An exposed β-strand edge poses a mixed chemical problem. Its backbone amides and carbonyls need precisely placed hydrogen-bond partners, while the side chains around it, some greasy and some charged, need matching surfaces. Here the edge belongs to a bacterial short-chain dehydrogenase, and the partner is an 89-residue minibinder. All structures and changes in binding are computed, not measured.

The target sequence, which may be only part of the enzyme: MLLENKNAIIYGGSGAIGRGVAKTFAREGAKVFLVGRTRATLEKAAQEVIAAGGSAEVGVALRRAEHDAEGK

The starting binder: SDEEETIVFIDVKNLSEEEIEEAFEENPSSLIVIDMDDDLDDETIKKIAKILAKHASKYPLVIITDKKAFEKLLEVAPELAEKVIILEQ

Predicted structure:
Amino acid sequence: MLLENKNAIIYGGSGAIGRGVAKTFAREGAKVFLVGRTRATLEKAAQEVIAAGGSAEVGVALRRAEHDAEGK
Amino acid sequence: SDEEETIVFIDVKNLSEEEIEEAFEENPSSLIVIDMDDDLDDETIKKIAKILAKHASKYPLVIITDKKAFEKLLEVAPELAEKVIILEQ
């Protein structure tokens, strides 16, 4: 695999492009870390990668967890 | 070799200027790949181009863009031309 033993950090990882890149990088053997503002959408994107057989985690939120900040 | 190799992909459409700067600051010595494809307005392209130009000599940097955004990027920071890969969309 082209990216075996590599880390891939994807800023904006819950967007359409970011999810596609995450799946591709994970398919090539990378451990993927998804970074953005909204944990819920990042977790959904990570589960898409995991469901496709890859390794993905949600990284640290960039400034604040957006899921709470929007409601307040 | 088995050096710690980290690839950082940045989708600028989903990030603020501050978040883009943070990505550079938190990932020294990483390969940075920037996706600037879409119909970003001129003001946004200008701001991002300045950020990229500030870091371009410190990172192995690849900028993915379409032709329209590329032309606007070069108006502001022509030194970035050799970092750009143009994807037709």

The binder's first strand pairs with the backbone of target Asn7, Ile9 and Tyr11. One face meets the target's helical Ile17, Val21 and Phe25; the other, along with the binder's first helix, meets the target's Tyr11 ring. Each step edits the parent sequence, meaning the best design so far. Residues are the binder's unless marked as the target's.

The first step puts phenylalanine in place of Ile7, arginine in place of Glu22 and valine in place of Ala23. Ile7 rests against target Leu3 and Phe25, Glu22 grazes target Leu62, and Ala23 meets target Tyr11. Introduced into the binder, these edits give a predicted affinity that is severely compromised. No reliable binding arrangement emerges. Extra bulk at positions 7 and 23 may crowd the interface, though no single edit can be blamed.

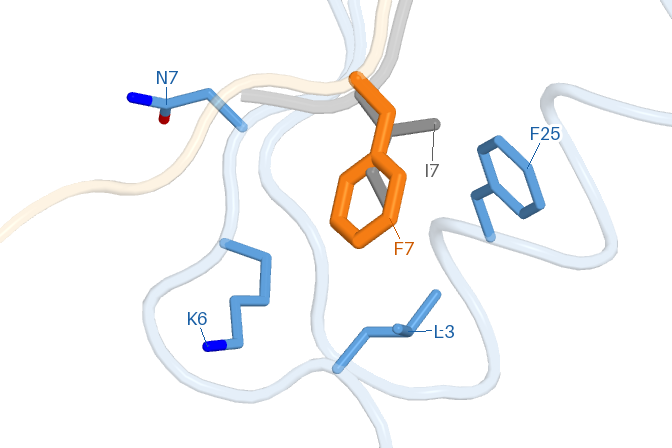
Phenylalanine (orange) in place of Ile7 (gray), with target Leu3, Lys6, Asn7 and Phe25 (blue). The close-ups each come from a single predicted structure, whose polar contacts are dashed; the text follows the consensus of the predictions, so the two can differ.

Next come three loop edits: aspartate in place of Glu5, glutamate in place of Asn14 and threonine in place of Ser16. Glu5 forms a salt bridge with target Lys6, while Asn14's backbone hydrogen-bonds to target Arg37, which Ser16 brushes. Under these edits, the interface is predicted to become stronger. Asp5 keeps the salt bridge and Glu14 settles against target Gly12. Added negative charge near target Arg37 may also help. All three edits carry forward.

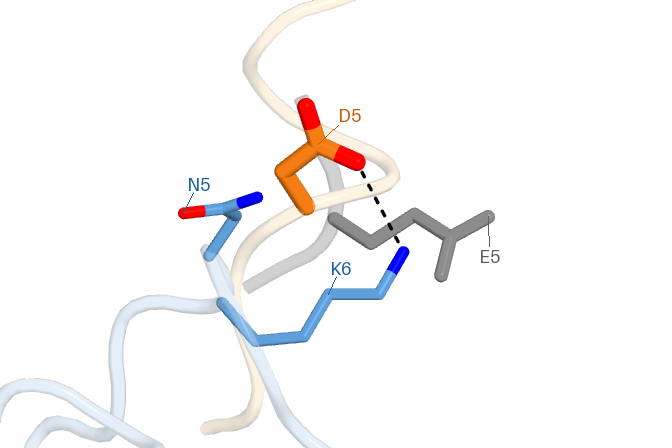
Aspartate in place of Glu5, with target Asn5 and Lys6.

The next step tries leucine in place of Phe9, isoleucine in place of Asp11 and aspartate in place of Glu22. Phe9 nestles among target Ile10, Ile17 and Val21, Asp11 pairs with target Tyr11's backbone, and Glu22 now touches target Arg63. With these in place, the binder is expected to underperform the parent sequence. Leu9 loses target Ile17, Ile11 picks it up, and Asp22 forms a salt bridge with target Arg64. The additions may not repay the loss of the ring.

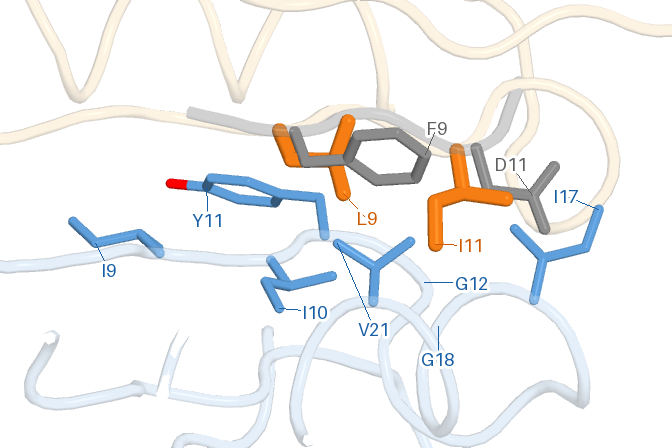
Leucine in place of Phe9 and isoleucine in place of Asp11, with target Ile10, Tyr11, Ile17 and Val21.

Now consider asparagine in place of Glu3, valine in place of Ile7 and isoleucine in place of Val33. Only Ile7, in the paired strand beside target Leu3 and Phe25, has steady contacts. Compared with the parent sequence, this binder shows a gain in predicted affinity. Val7 keeps the backbone pairing and meets target Ala8, while Ile33, on the second strand, just reaches target Phe25. Shrinking one side chain and enlarging another may improve the fit. All three edits are kept.

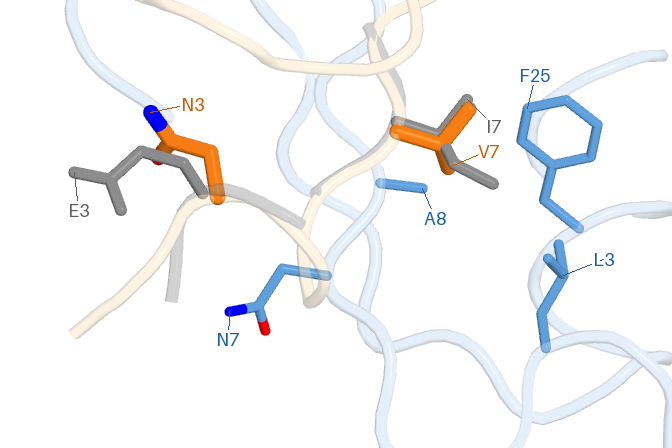
Valine in place of Ile7 and asparagine in place of Glu3, with target Leu3, Asn7, Ala8 and Phe25.

Around the first helix come isoleucine in place of Thr16, aspartate in place of Glu26 and leucine in place of Asn27. Thr16 skims target Arg37, and Glu26 skims target Tyr11, to which Asn27 hydrogen-bonds. Against the parent sequence, the set likely loses on predicted binding. Leu27 offers that tyrosine only a glancing touch, and the missing hydrogen bond plausibly outweighs new packing along the first strand.

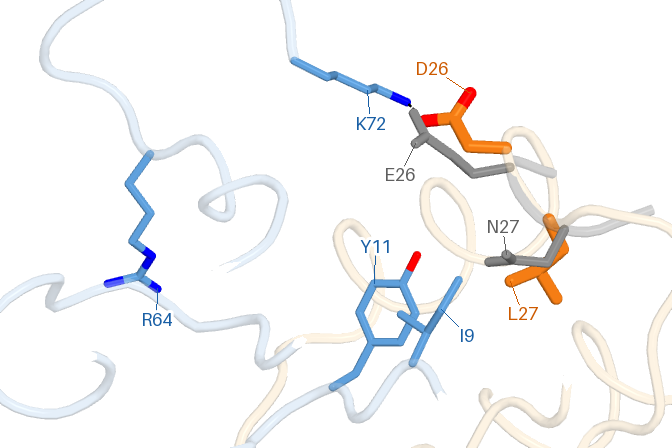
Leucine in place of Asn27 and aspartate in place of Glu26, with target Ile9 and Tyr11.

A single edit follows: tyrosine in place of Leu15, a loop residue lying against target Tyr11 and Leu62. If the binder undergoes this edit, its complex is predicted to form far less readily. Tyr15 hydrogen-bonds to the backbone of target Gly12 and Val35, but both it and Glu19 lose target Leu62, and Glu14 leaves target Gly12. The larger ring seems to buy its hydrogen bonds by disturbing nearby packing.

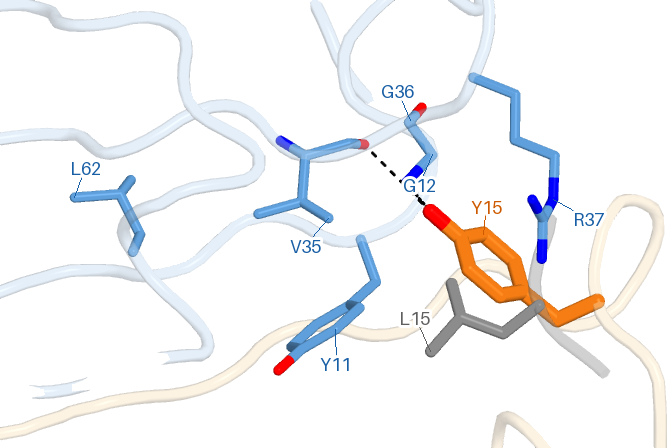
Tyrosine in place of Leu15, with target Tyr11, Gly12, Val35 and Leu62.

The next step puts leucine in place of both Thr16 and Glu18, and phenylalanine in place of Glu19. The first two make only light contacts, whereas helical Glu19 forms a salt bridge with target Arg37 and leans on target Leu62. Introduced together, the edits give a sharply reduced computed affinity. Leu18 and Phe19 both meet target Arg63, but target Arg37 loses the salt bridge and its bond to Glu14's backbone. Hydrocarbon probably serves this charged patch poorly.

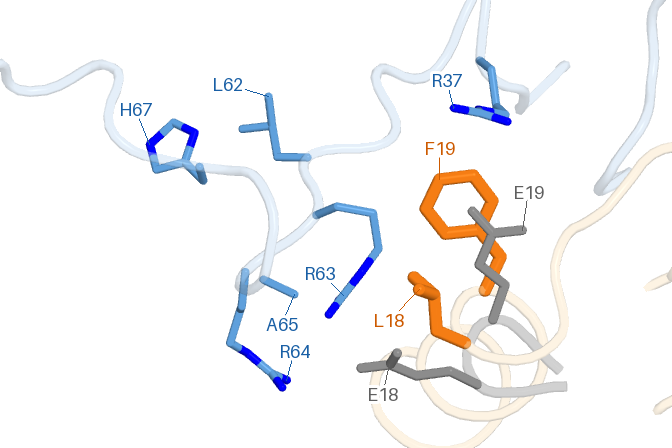
Phenylalanine in place of Glu19 and leucine in place of Glu18, with target Arg37, Leu62 and Arg63.

Another combination has leucine in place of Phe9, with glutamate in place of both Asp11 and Lys13. Phe9 and Asp11 pair with the target strand, the ring also reaching target Ile17; Lys13 has no steady partner. Under these edits, the modelled interface becomes much weaker. Leu9 falls short of target Ile17, Glu11 lies against it, and Ile10 loses target Tyr11. A carboxylate beside that greasy helix may compound the ring's removal.

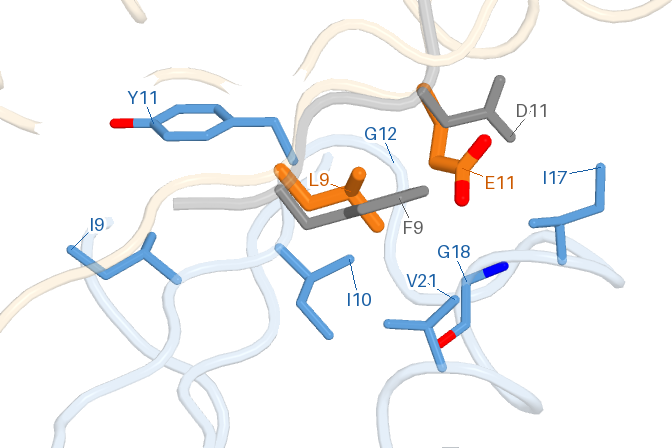
Leucine in place of Phe9 and glutamate in place of Asp11, with target Tyr11, Ile17, Gly18 and Val21.

Then come serine in place of Asp5, threonine in place of Glu19 and phenylalanine in place of Glu26. Asp5 pairs with target Asn7's backbone, Glu19 holds target Arg37, and Glu26 brushes target Tyr11. With these in place, the binder is predicted to underperform the parent sequence badly. It shifts on the target, bringing Thr19 to target Tyr11 and Phe26 to target Ile9, while Phe9 loses target Ile17. The vanished salt bridge may have helped fix its orientation.

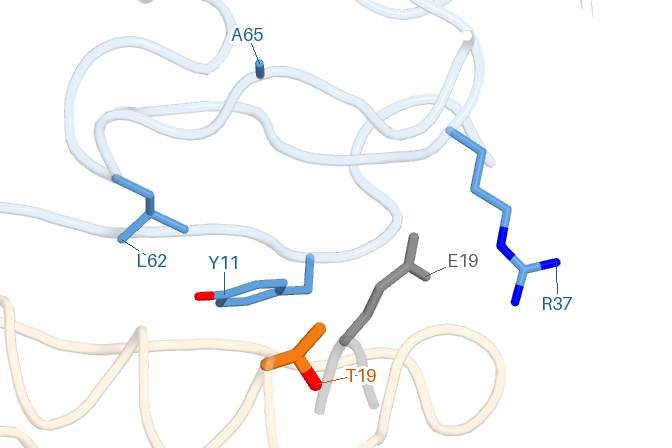
Threonine in place of Glu19, with target Tyr11, Arg37 and Leu62.

The following step places isoleucine in place of Val8, glutamine in place of Ile10 and phenylalanine in place of Glu14. Both strand residues press on target Tyr11, and Glu14 contacts target Gly12 and Arg37. Compared with the parent sequence, this binder shows a large loss of predicted affinity. Its position is too uncertain for contacts to be read, but disrupted hydrophobic packing around the tyrosine is one plausible cause.

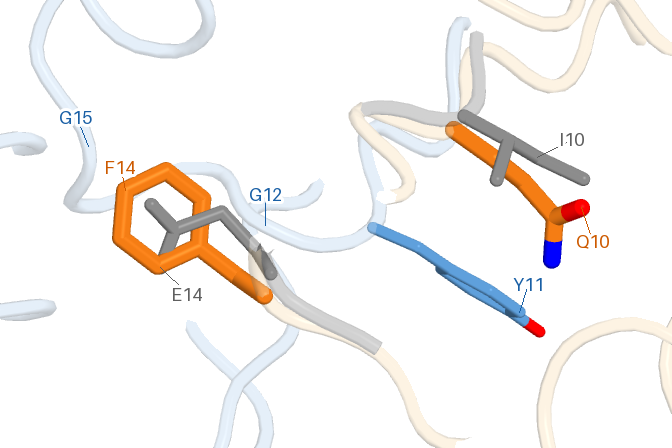
Phenylalanine in place of Glu14 and glutamine in place of Ile10, with target Tyr11, Gly12 and Gly15.

Next are leucine in place of Phe9, leucine in place of Glu14 and valine in place of Glu19. Phe9 lies against the target helix, and both glutamates engage target Arg37, Glu14 through its backbone. Against the parent sequence, the trio likely loses on predicted binding, and heavily. No dependable complex appears, perhaps because two separate anchors are weakened at once.

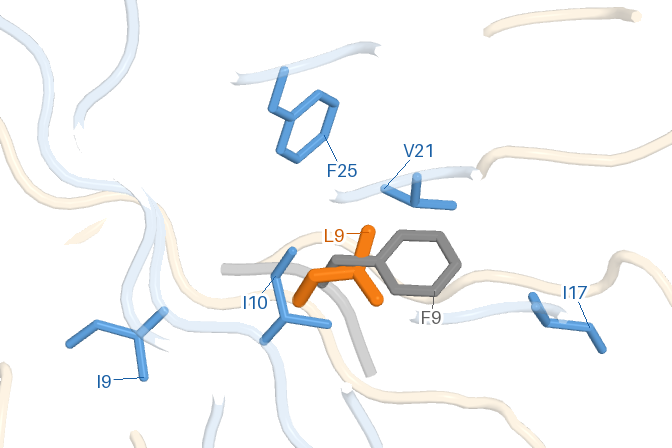
Leucine in place of Phe9, with target Ile10, Ile17, Val21 and Phe25.

Another step brings tyrosine in place of Glu4, and serine in place of both Glu18 and Asp66. Glu4 grazes target Lys6, Glu18 grazes target Arg64 and His67, and Asp66 has no lasting contact. If the binder undergoes these edits, its complex is expected to form less readily. None of the new residues holds on to the target, so direct contacts explain little. Removing three acids may weaken longer-range attraction to the target's basic residues.

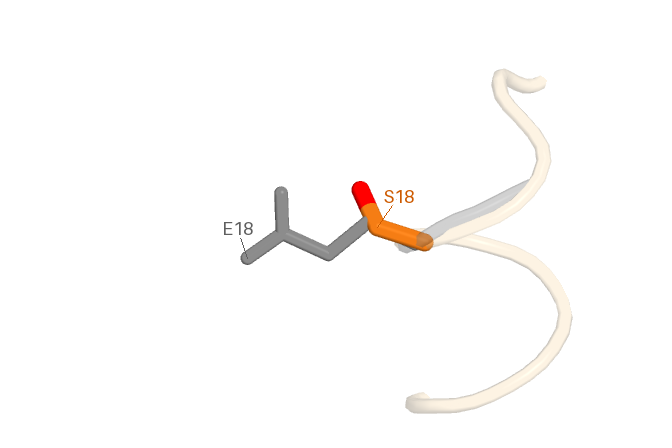
Serine in place of Glu18, with the old binder laid onto the new pose and no target residue near enough to draw.

Now take asparagine in place of Phe9, lysine in place of Glu19 and asparagine in place of Glu25. Phe9 sits among hydrophobic target side chains, Glu19 pairs with target Arg37, and Glu25 has no regular partner. Introduced into the binder, the edits leave predicted affinity deeply compromised. There is no trustworthy arrangement to inspect, but an amide in a greasy pocket and a lysine facing an arginine are both reasonable suspects.

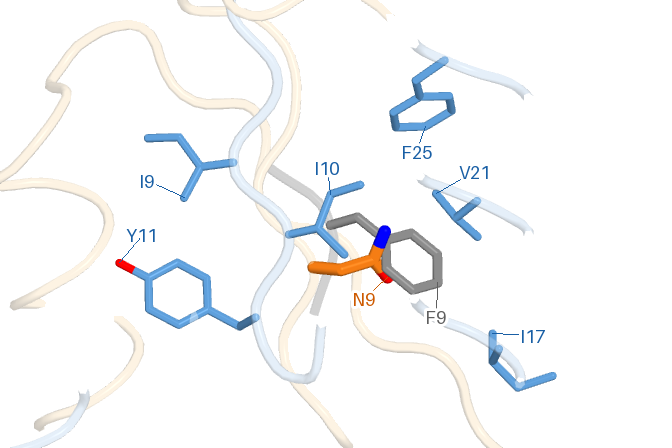
Asparagine in place of Phe9, with target Ile10, Ile17, Val21 and Phe25.

Near the binder's C-terminus comes isoleucine in place of Leu87, a loop residue without steady target contact. Under this edit, the modelled interface becomes neither stronger nor weaker. Ile87 is equally uninvolved, which probably explains the tie, and the parent sequence keeps its leucine.

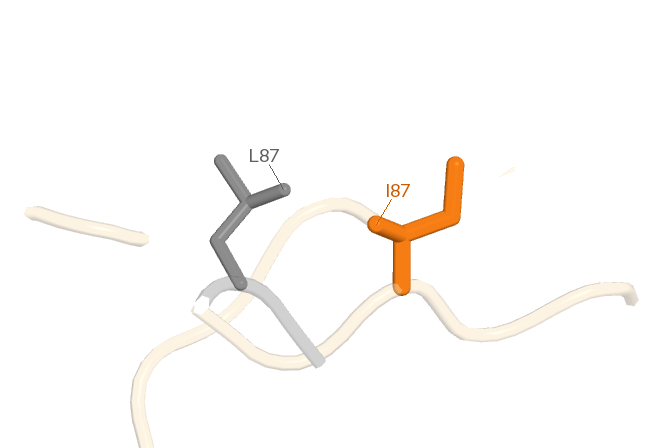
Isoleucine in place of Leu87, with the old binder laid onto the new pose and no target residue within drawing range.

On the second strand, the next edit is tyrosine in place of Asp35, which only just reaches target Ile17. With it in place, the binder is predicted to outperform the parent sequence. Tyr35 lies properly against that isoleucine, which Phe9 also touches. An aromatic ring presumably covers this hydrophobic side chain better than a short carboxylate can. The gain belongs to this edit alone, and it carries forward.

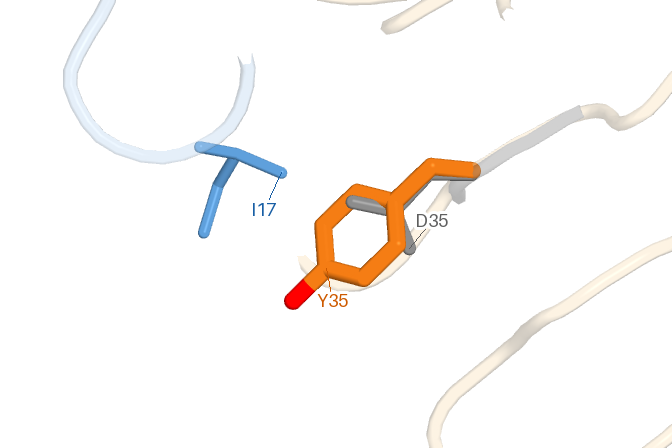
Tyrosine in place of Asp35, with target Ile17.

Then comes serine in place of Asp41, a loop residue with no persistent target contact. Compared with the parent sequence, this binder shows essentially no change in computed affinity. Ser41 finds no partner either, so this particular charge seems to matter little. The edit is not kept.

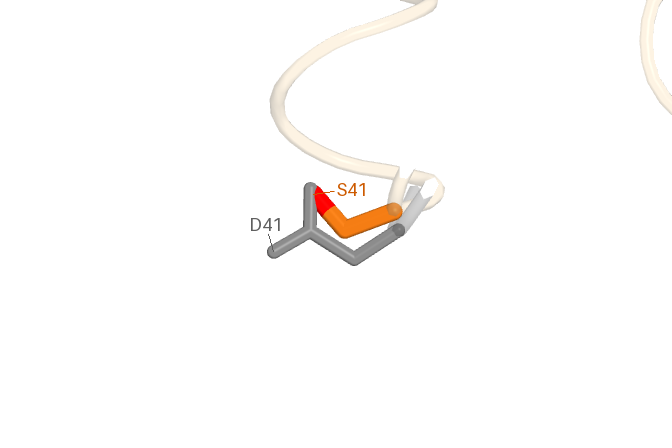
Serine in place of Asp41, with no target residue close enough to show.

The next step tests leucine in place of Phe9 by itself, where the ring touches target Ile10, Ile17 and Val21. Against the parent sequence, the edit likely loses on predicted binding. Leu9 preserves the backbone hydrogen bonds but keeps only target Val21 of those neighbours, and Leu15 slips off target Leu62. Being hydrophobic is apparently not enough here: the pocket seems to need phenylalanine's reach.

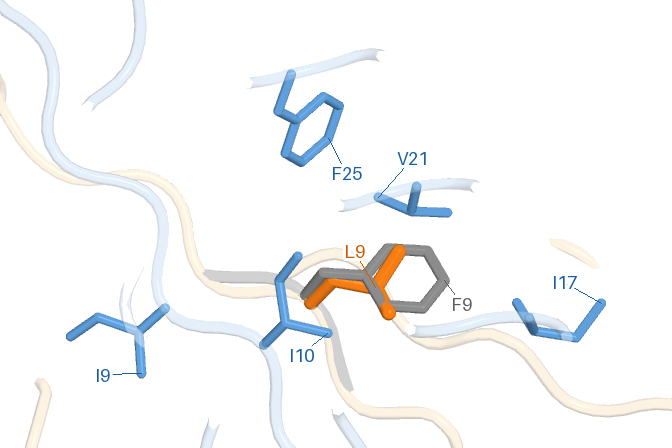
Leucine in place of Phe9, with target Ile9, Ile10, Ile17 and Val21.

A further step combines lysine in place of Glu14, alanine in place of Glu26 and lysine in place of Tyr35. Glu14 contacts target Gly12 and Arg37, Glu26 skims target Tyr11, and Tyr35 covers target Ile17. If the binder undergoes these edits, its complex is predicted to form less readily. Lys14 and Ala26 retain their predecessors' contacts, but Lys35 hardly reaches the isoleucine. Lost packing and added positive charge near target Arg37 could both contribute.

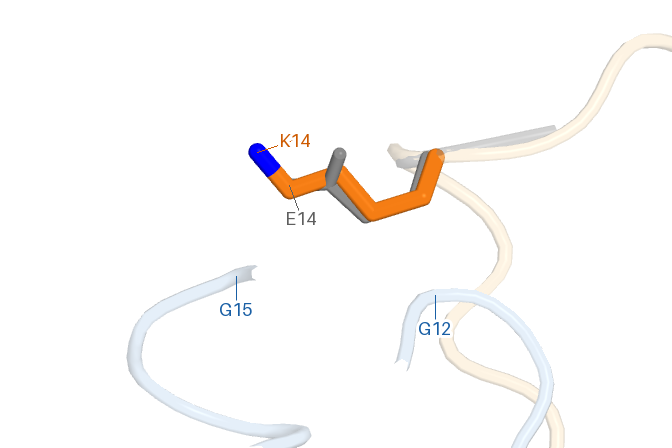
Lysine in place of Glu14, with target Gly12 and Gly15.

The best design overall carries Asn3, Asp5, Val7, Glu14, Thr16, Ile33 and Tyr35. Its interface is modelled with confidence, and it is predicted to bind far better than the starting binder.

Its sequence: SDNEDTVVFIDVKELTEEEIEEAFEENPSSLIIIYMDDDLDDETIKKIAKILAKHASKYPLVIITDKKAFEKLLEVAPELAEKVIILEQ

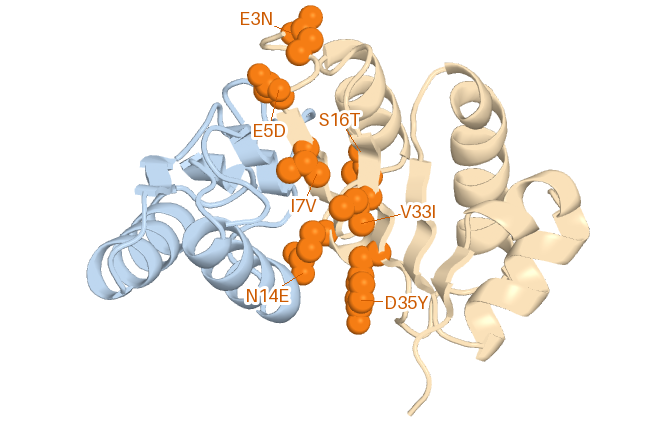
The final complex, with the target pale blue, the binder pale orange and side chains that differ from the start as orange spheres.

The predictions favor a binder that pairs with the target's strand edge through the backbone of positions 5, 7, 9 and 11, then covers both faces. Toward the target helix, they favor phenylalanine at 9 and tyrosine at 35, both reaching target Ile17 and both supported by single edits. A compact valine at 7 with isoleucine at 33 also suits this face, though that evidence comes from a combined step. Around target Tyr11, the favored design keeps aliphatic Val8, Ile10, Leu15 and Ala23, plus a hydrogen bond from Asn27. At the rim, it uses acids: Asp5 for target Lys6 and Glu19 for target Arg37, with Glu14 nearby.

The predictions argue against a smaller side chain at 9 and a bulky tyrosine at 15. Combined edits also suggest avoiding polar residues at 9 and 10, charge at 35, and the removal of acids facing the target's basic residues, especially Glu19.